# Fitting an antibody to a helical face of a Segatella nucleotidyltransferase domain protein

A lone tryptophan, flanked by acidic side chains, is the landmark of a mostly helical site on a nucleotidyltransferase domain-containing protein from Segatella. The binder facing it is an antibody Fv, with a heavy and a light variable domain. Every structure and every effect on binding described here comes from computation, with nothing measured at the bench.

Target sequence: MEKKQIIEAMHNRLHEIDPHAKAILFGSRARGTEHEGSDWDVLILLDKPKVTLQDYDKYSYPLRELGWDIDEIINPILFSKKEWEENHYTLFNHNINKEGIAIIKGVTKTTAQQLAYERTTRGRQPHNS

Starting antibody: VH: QVQLQQSDAELVKPGASVKISCKASGYTFTSYAMHWVKQKPEQGLEWIGYINPGDGTTKYNEKFKGKATLTADKSSSTAYMQLNSLTSEDSAVYFCKMHTGRYWGQGTTLTVSS VL: DIVMTQSQKFMSTSLGNRVSVTCKASQNVLGALAWFQQKPGQSPKTLIYSSNKRASGVPDRFTGSGSGTDFTLTINNVQSEDLAEYFCQQSLRTHWTFGGGTKLEIK

Here is the predicted structure of the unmutated complex.
Amino acid sequence: MEKKQIIEAMHNRLHEIDPHAKAILFGSRARGTEHEGSDWDVLILLDKPKVTLQDYDKYSYPLRELGWDIDEIINPILFSKKEWEENHYTLFNHNINKEGIAIIKGVTKTTAQQLAYERTTRGRQPHNS
Amino acid sequence: QVQLQQSDAELVKPGASVKISCKASGYTFTSYAMHWVKQKPEQGLEWIGYINPGDGTTKYNEKFKGKATLTADKSSSTAYMQLNSLTSEDSAVYFCKMHTGRYWGQGTTLTVSS
Amino acid sequence: DIVMTQSQKFMSTSLGNRVSVTCKASQNVLGALAWFQQKPGQSPKTLIYSSNKRASGVPDRFTGSGSGTDFTLTINNVQSEDLAEYFCQQSLRTHWTFGGGTKLEIK
């Protein structure tokens, strides 16, 4: 099962739900330290003030259903962009900004680093880290 | 136990509309997509669309856009499919199916006859 | 759209035998493949999901195998109650598509 194809499947499912939602792969699958059976940890950033229970029904369950279909464990975690900014100093936020990979069509690492870079810094483009 | 109980068979005239129900029990209705599938006698299965009962999101097979309308009532744990402008080509058995698991509704036979 | 093809429309076997039903997808489905059993006059029942996982309550004589585009449902020790039509289905895309079915006859 190819990692790129699974990332594309998650992108396609999320795009069906909301073509404007942003998602970031994190954890061992983003770091490249995964083993067989490792979870797919996905941060979903919503452009709204606060995440609601309806947002979980809309964004979380469809990705979990995809996981069931392809025999992978997909763990979506939802934040609003505002809530994400309010948590910028947490270890969780730091790890995602350091190691996250954007879930978009045909992209693996550079776009995730650029997304994280744009939220925290100005100037230089991130390199493979 | 999971159960999907569909409404009774329908005999209707061409041009009419019908609304088929699928009452779910034994699981959290809002946590799984409900799919609808068409089967003509001695033929294969054809996907119509789904509804996410949690937020009402739907997706349709292009062939059935304008023909089928999917809705859900969270308070009664019931999914609905309305079929419009009926013709003899709509005569079939219609199933609801929970996205995960083994559970299909028992089927609702629709006969469109003048 | 992902086309699902079951090349054998009819198969005959005897009680106790092993039979294999095949299914081919027009593109890689990432193992998102299910097998359904439909007996005459009944609704379909899911036998296998995720290509090789048995649904709850399905006897272990039913096994799913294959990957990518080529999948097989194997029925070992065929029983009289296995008289049915068997369909494959992909669920990689929410637009589900189904194979044309394979009718199993028992002599």

Residues are numbered sequentially along each chain, without an antibody numbering scheme. The tryptophan is target Trp68, on a helical stretch that also presents Asp57, Tyr61, Glu65, Leu66, Asp69 and Ile70, with Asp71 in the loop just beyond. An N-terminal helix supplies the other side of the site, including Glu8, Ala9, Asn12, Arg13 and Glu16.

At the start, the heavy chain covers the stretch from target Asp57 to Asp69, with heavy Thr100 against Trp68, and heavy Lys59 reaches across to form a salt bridge with Glu16. The light chain spans both sides: light Ser91 hydrogen-bonds to target Asp69, light Lys53 pairs with Asp71, and the rest of the CDR-L3 contacts fall on Arg13 and Glu16. Each new design is built on, and compared with, the best one so far, which we call the template.

## Light A32V

Replacing light Ala32 with valine is predicted to be advantageous. In CDR-L1, the alanine rests against target Asp69, whereas the valine reaches Met1, Leu66 and Ile70. These three offer a nonpolar surface, which plausibly suits a branched hydrocarbon side chain.

The whole pose shifts as well, so the benefit need not be purely local. Heavy Tyr32 comes against target Trp68, and heavy Ala33 meets Tyr61 and makes a backbone hydrogen bond to it. Heavy Ser31 leaves Tyr61, heavy Asn52 loses its bond to the Asp57 backbone, and heavy Asp55 moves off Lys58. This design becomes the template.

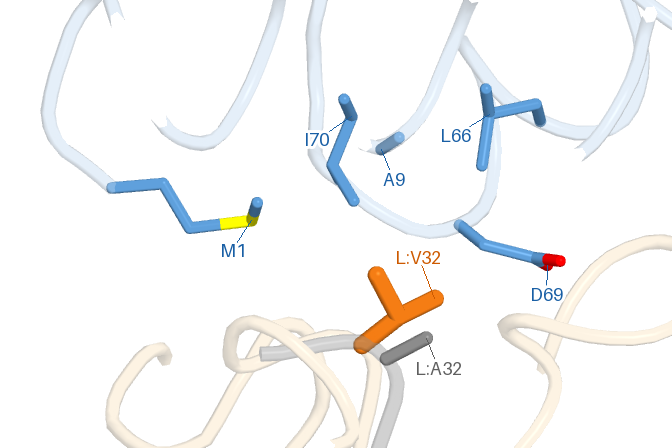
Light A32V near target Met1, Ala9, Leu66, Asp69 and Ile70, with the old binder laid onto the new pose, the old side chain gray, the new one orange and the target residues blue. These views use one predicted model apiece and draw its polar contacts as dashes; the text counts only contacts that most of the models share.

## Light W96F

With phenylalanine at light position 96, predicted binding is essentially unchanged. The CDR-L3 tryptophan has no consistent contact with the target, and the smaller ring only grazes Arg13. Light Thr94 stops lying against target Arg13 and Glu16, at no evident net cost. Either aromatic seems acceptable at this peripheral position, and the template keeps its tryptophan.

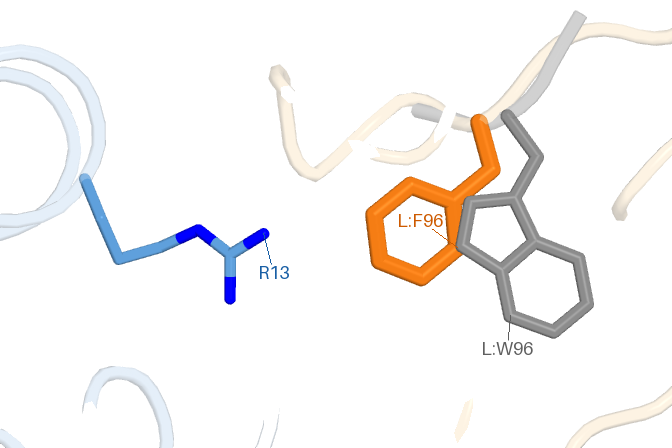
Light W96F beside target Arg13.

## Heavy A33I

The design with isoleucine at heavy position 33 ranks worse. In CDR-H1, Ala33 sits against target Tyr61 and hydrogen-bonds to it through the backbone. Isoleucine gives up both interactions and lies against Glu65, while light Thr94 loses touch with Glu16. The larger side chain probably keeps the main chain from approaching the tyrosine, and it puts hydrocarbon beside a charged residue. Alanine stays.

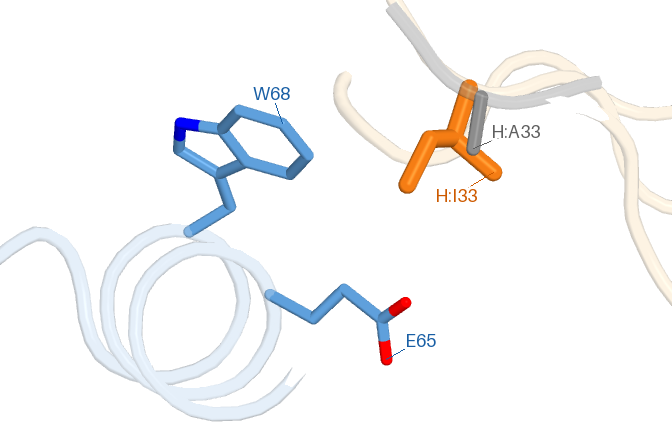
Heavy A33I near target Glu65 and Trp68, with the old binder laid onto the new pose.

## Light L92T

Predicted affinity decreases when light Leu92 becomes threonine. The leucine extends from CDR-L3 to lie along target Ala9 and Asn12, while the threonine merely brushes Arg13. Light Lys53 gains a hydrogen bond to the Ile70 backbone, but light Thr94 loses contact with Glu16. A short side chain that branches close to the backbone apparently cannot cover this part of the helix, and the change is dropped.

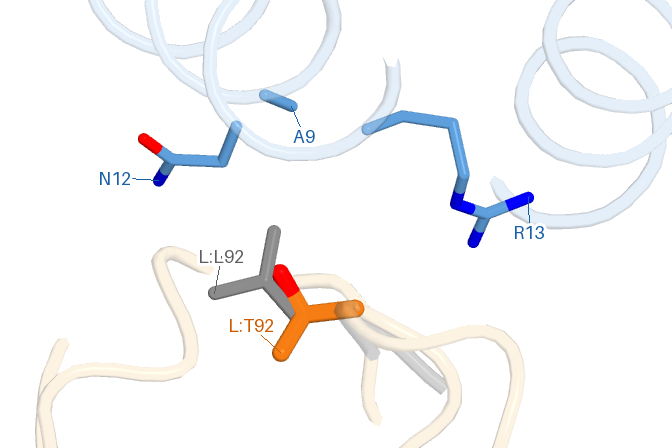
Light L92T with target Ala9, Asn12 and Arg13.

## Light L30T

Threonine in place of light Leu30 is predicted to be harmful. The CDR-L1 leucine covers both target Glu8 and Ala9, and threonine retains only Glu8. A new hydrogen bond from light Asn28 to Glu8 does not make up the difference. Alanine leaves a small nonpolar patch on a helix surface, and Ala9 seems best served by a neighbor long enough to cover it. The template keeps Leu30.

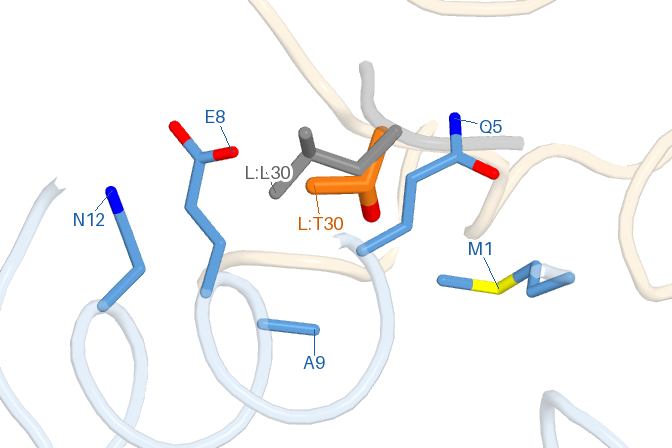
Light L30T among target Met1, Gln5, Glu8, Ala9 and Asn12.

## Heavy G54K + G101L

Changing heavy Gly54 to lysine and heavy Gly101 to leucine improves predicted binding. Neither glycine has a persistent target contact. In CDR-H2, the new Lys54 lies against target Asp57 and forms a salt bridge with it, while Leu101 in CDR-H3 makes no lasting contact in this model. Light Ser50 gains a backbone-to-backbone hydrogen bond with Asp69, and heavy Asn52 loosens its contact with Tyr61.

The charge pair is an attractive explanation, but replacing glycines can also restrict loop conformations, and neither change is tested alone. Both enter the template.

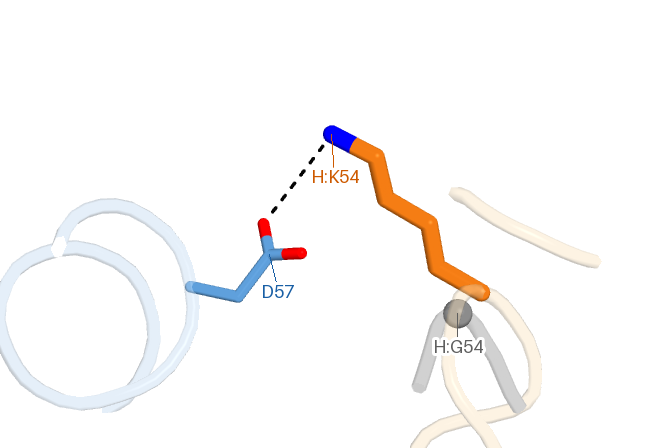
Heavy G54K next to target Asp57.

## Light S50D

Aspartate at light position 50 is predicted to be severely damaging. In the template, this CDR-L2 serine fits against target Ile70 and shares a main-chain hydrogen bond with Asp69. The variant cannot be placed reliably on the target, so there are no new contacts to interpret. A likely cause is that the added carboxylate would face a nonpolar side chain with acidic Asp69 and Asp71 on either side. Serine is retained.

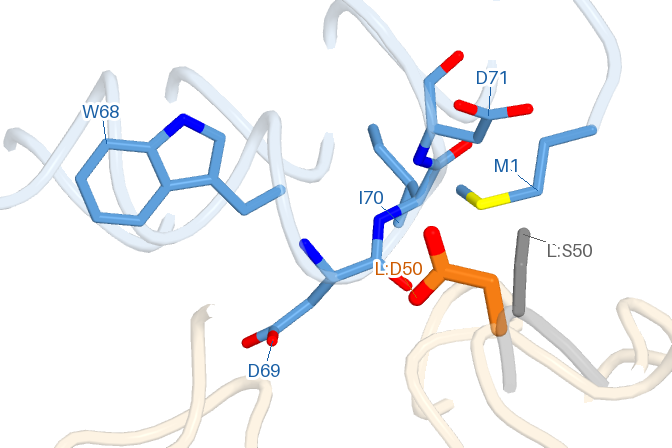
Light S50D laid onto the template's pose, with target Met1, Trp68, Asp69, Ile70 and Asp71.

## Heavy D55S

Predicted affinity increases with serine in place of heavy Asp55. In the template, this CDR-H2 aspartate lies close to target Asp57, bringing two negative charges together. Serine removes the charge and hydrogen-bonds to that same residue. Heavy Thr57 also settles against target Asp57 and bonds to it, and light Arg93 gains a hydrogen bond to Asn12.

The design comes out ahead despite losing the heavy Lys54 salt bridge and the backbone bond between light Ser50 and target Asp69. This suggests that neutral hydrogen-bond donors can serve Asp57 well without an ion pair. Ser55 is carried forward.

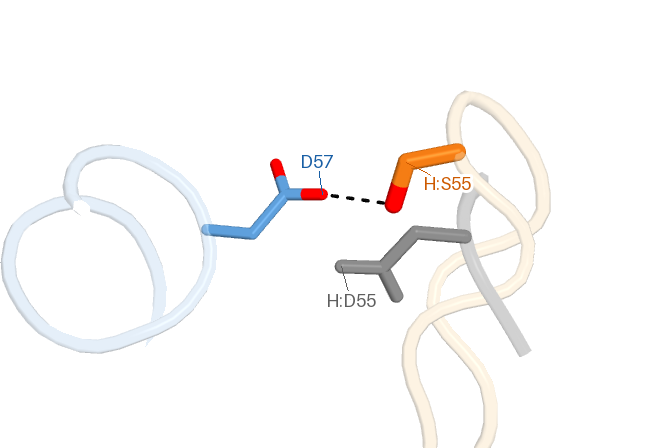
Heavy D55S facing target Asp57.

## Heavy N52Q + light L30T

Combining glutamine at heavy position 52 with threonine at light position 30 gives a design that ranks far worse. In the template, heavy Asn52 only skims target Asp57 and Tyr61, and light Leu30 covers Glu8 and Ala9. The double variant yields no trustworthy model of the complex. L30T is already unfavorable alone on an earlier template and may well contribute, but the glutamine's share is unknown. Neither change is kept.

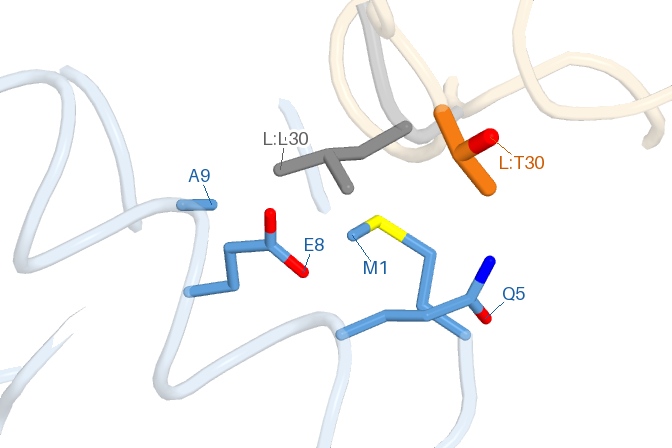
Light L30T laid onto the template's pose, with target Met1, Gln5, Glu8 and Ala9.

## Light S50D

On the template that now carries heavy Ser55, light S50D again sharply reduces predicted binding, and no dependable binding arrangement emerges. Here light Ser50 still touches target Ile70 but already lacks its backbone bond to Asp69. Losing that bond therefore cannot explain both results, which points toward the charge or bulk of aspartate beside the acidic patch. The template is left as it is.

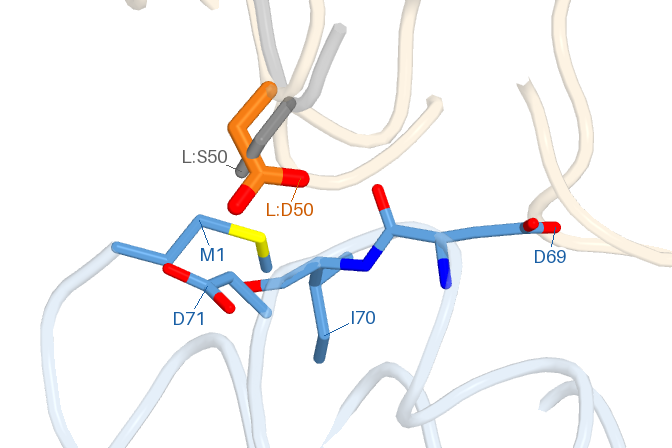
Light S50D laid onto the template's pose, with target Met1, Asp69, Ile70 and Asp71.

## Heavy N52I + H99Q

Isoleucine at heavy position 52 together with glutamine at heavy position 99 is predicted to be helpful. Where the CDR-H2 asparagine only skims target Asp57 and Tyr61, isoleucine sits firmly against both, a reasonable setting for a hydrocarbon given the tyrosine ring. In CDR-H3, His99 contacts Glu65 and Trp68, and glutamine keeps only Trp68.

Light Lys53 gains a hydrogen bond to the Ile70 backbone and light Arg93 a backbone bond to Arg13, while heavy Lys59 loses its salt bridge with Glu16. Closer packing at position 52 could account for the gain, though the two changes cannot be separated. The pair joins the template.

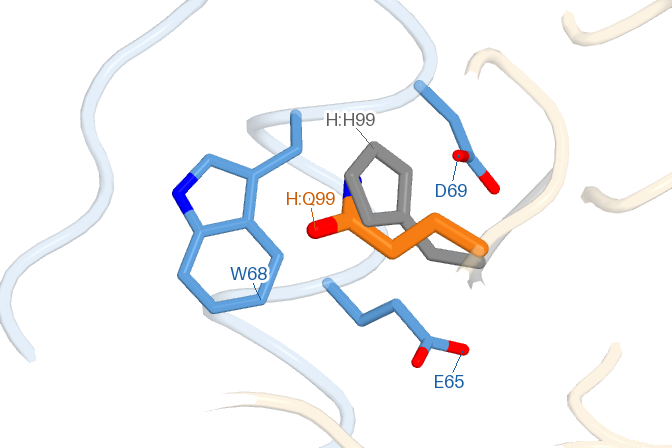
Heavy H99Q with target Glu65, Trp68 and Asp69.

## Heavy T57R + light L92V

Arginine at heavy position 57 with valine at light position 92 is predicted to be highly damaging. Heavy Thr57 hydrogen-bonds to target Asp57. The arginine lies against Asp57 and Lys58 but loses that bond and forms no salt bridge, and the nearby lysine may be an unwelcome like charge.

Light Val92 keeps the leucine's backbone bond to Arg13 but no longer reaches Ala9 or Asn12. Further along CDR-L3, Arg93 loses its bonds to target Asn12 and Arg13, and His95 its backbone bond to Glu16. The shortened reach echoes L92T, although either change could drive the loss. Both are discarded.

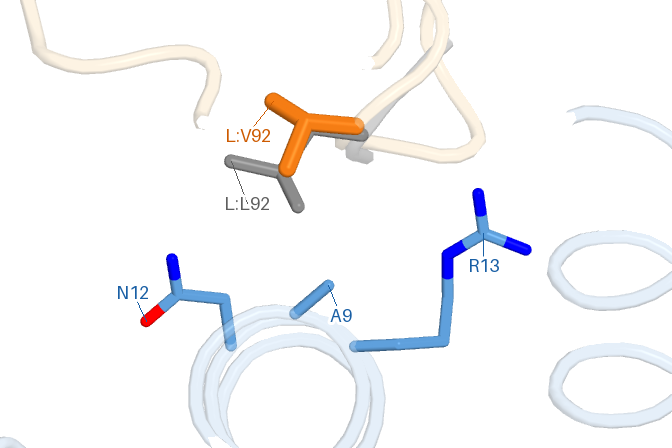
Light L92V with target Ala9, Asn12 and Arg13.

## Light S91T

Threonine is predicted to be tolerated at light position 91. Like serine, it makes a backbone hydrogen bond to target Arg13 and also bonds to Asp69, so this CDR-L3 position seems to have room for a methyl group alongside the hydroxyl. Nearby, heavy Gln99 moves from Trp68 to Glu65 and Asp69, hydrogen-bonding to the latter, while heavy Thr100 loses its bond to Asp69 and heavy Leu101 its contact there. The reshuffle brings no clear gain, and Ser91 stays.

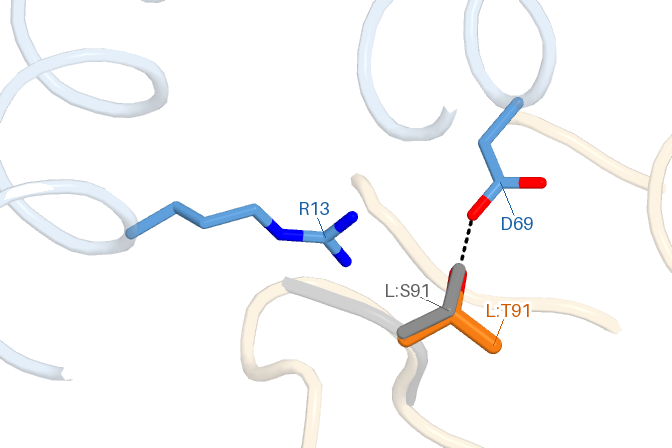
Light S91T with target Arg13 and Asp69.

## Light Y49I

The design with isoleucine at light position 49 ranks about level with the template. This framework tyrosine rests against target Asp71, whereas isoleucine makes only glancing contact with Trp68, Asp69 and Asp71. Heavy Leu101 leaves Asp69, light Lys53 loses its bond to the Ile70 backbone, and light His95 loses its bond to Glu16. The contacts do not explain why these losses cost so little. The template keeps tyrosine.

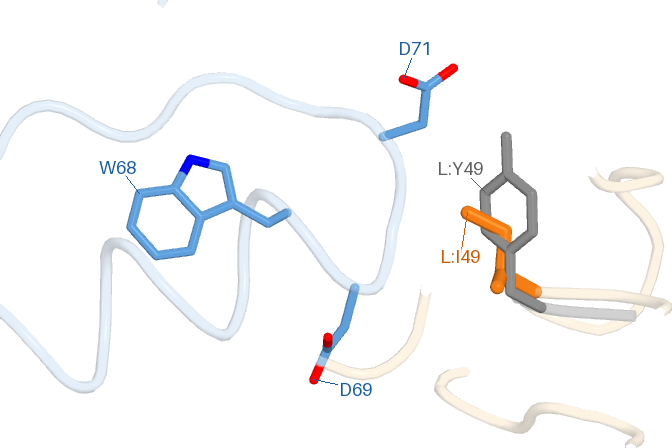
Light Y49I near target Trp68, Asp69 and Asp71.

## The resulting antibody

The best design overall is the template established by heavy N52I + H99Q. It carries light A32V and heavy N52I + G54K + D55S + H99Q + G101L. It ranks far better than the starting antibody, and its interface is predicted with confidence.

Final antibody: VH: QVQLQQSDAELVKPGASVKISCKASGYTFTSYAMHWVKQKPEQGLEWIGYIIPKSGTTKYNEKFKGKATLTADKSSSTAYMQLNSLTSEDSAVYFCKMQTLRYWGQGTTLTVSS VL: DIVMTQSQKFMSTSLGNRVSVTCKASQNVLGVLAWFQQKPGQSPKTLIYSSNKRASGVPDRFTGSGSGTDFTLTINNVQSEDLAEYFCQQSLRTHWTFGGGTKLEIK

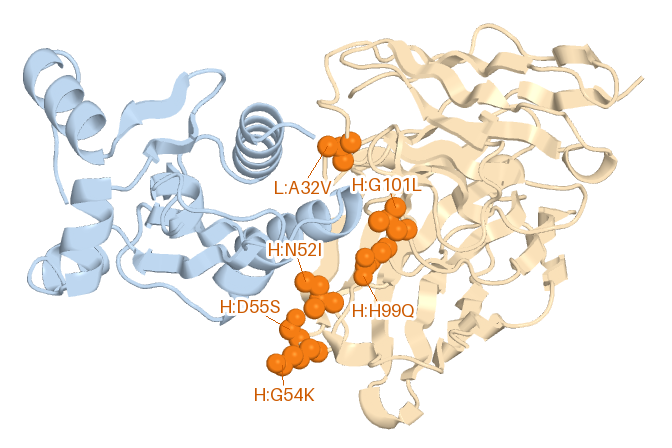
The whole final complex, with the target pale blue, the binder pale orange and the side chains that differ from the start shown as orange spheres.

## What this target wants from a binder

The predictions favor nonpolar side chains of the appropriate reach on the light chain: Val32 against target Met1, Leu66 and Ile70, and Leu30 and Leu92 over the helix surface around Ala9. The CDR-L3 backbone adds hydrogen bonds to Arg13 and Glu16. Around target Tyr61, the models favor a small residue at heavy position 33 and accommodate isoleucine at heavy 52, while heavy Tyr32 and Gln99 lie against Trp68. Ile52 and Gln99, like heavy Lys54 and Leu101, are supported only as a pair.

The target's acidic residues are largely met by hydrogen-bond donors: heavy Ser55 and Thr57 at Asp57, heavy His35 at Glu65, and heavy Thr100 with a serine or threonine at light 91 at Asp69. Light Lys53 supplies a countercharge for Asp71. Light positions 49 and 96 appear more forgiving, at least toward the hydrophobic replacements tried.

The predictions argue against added bulk at heavy 33, against short branched replacements for light Leu30 and Leu92, and against negative charge facing the target's aspartates, whether at heavy 55 or, most strongly, at light 50, where a small neutral serine is preferred.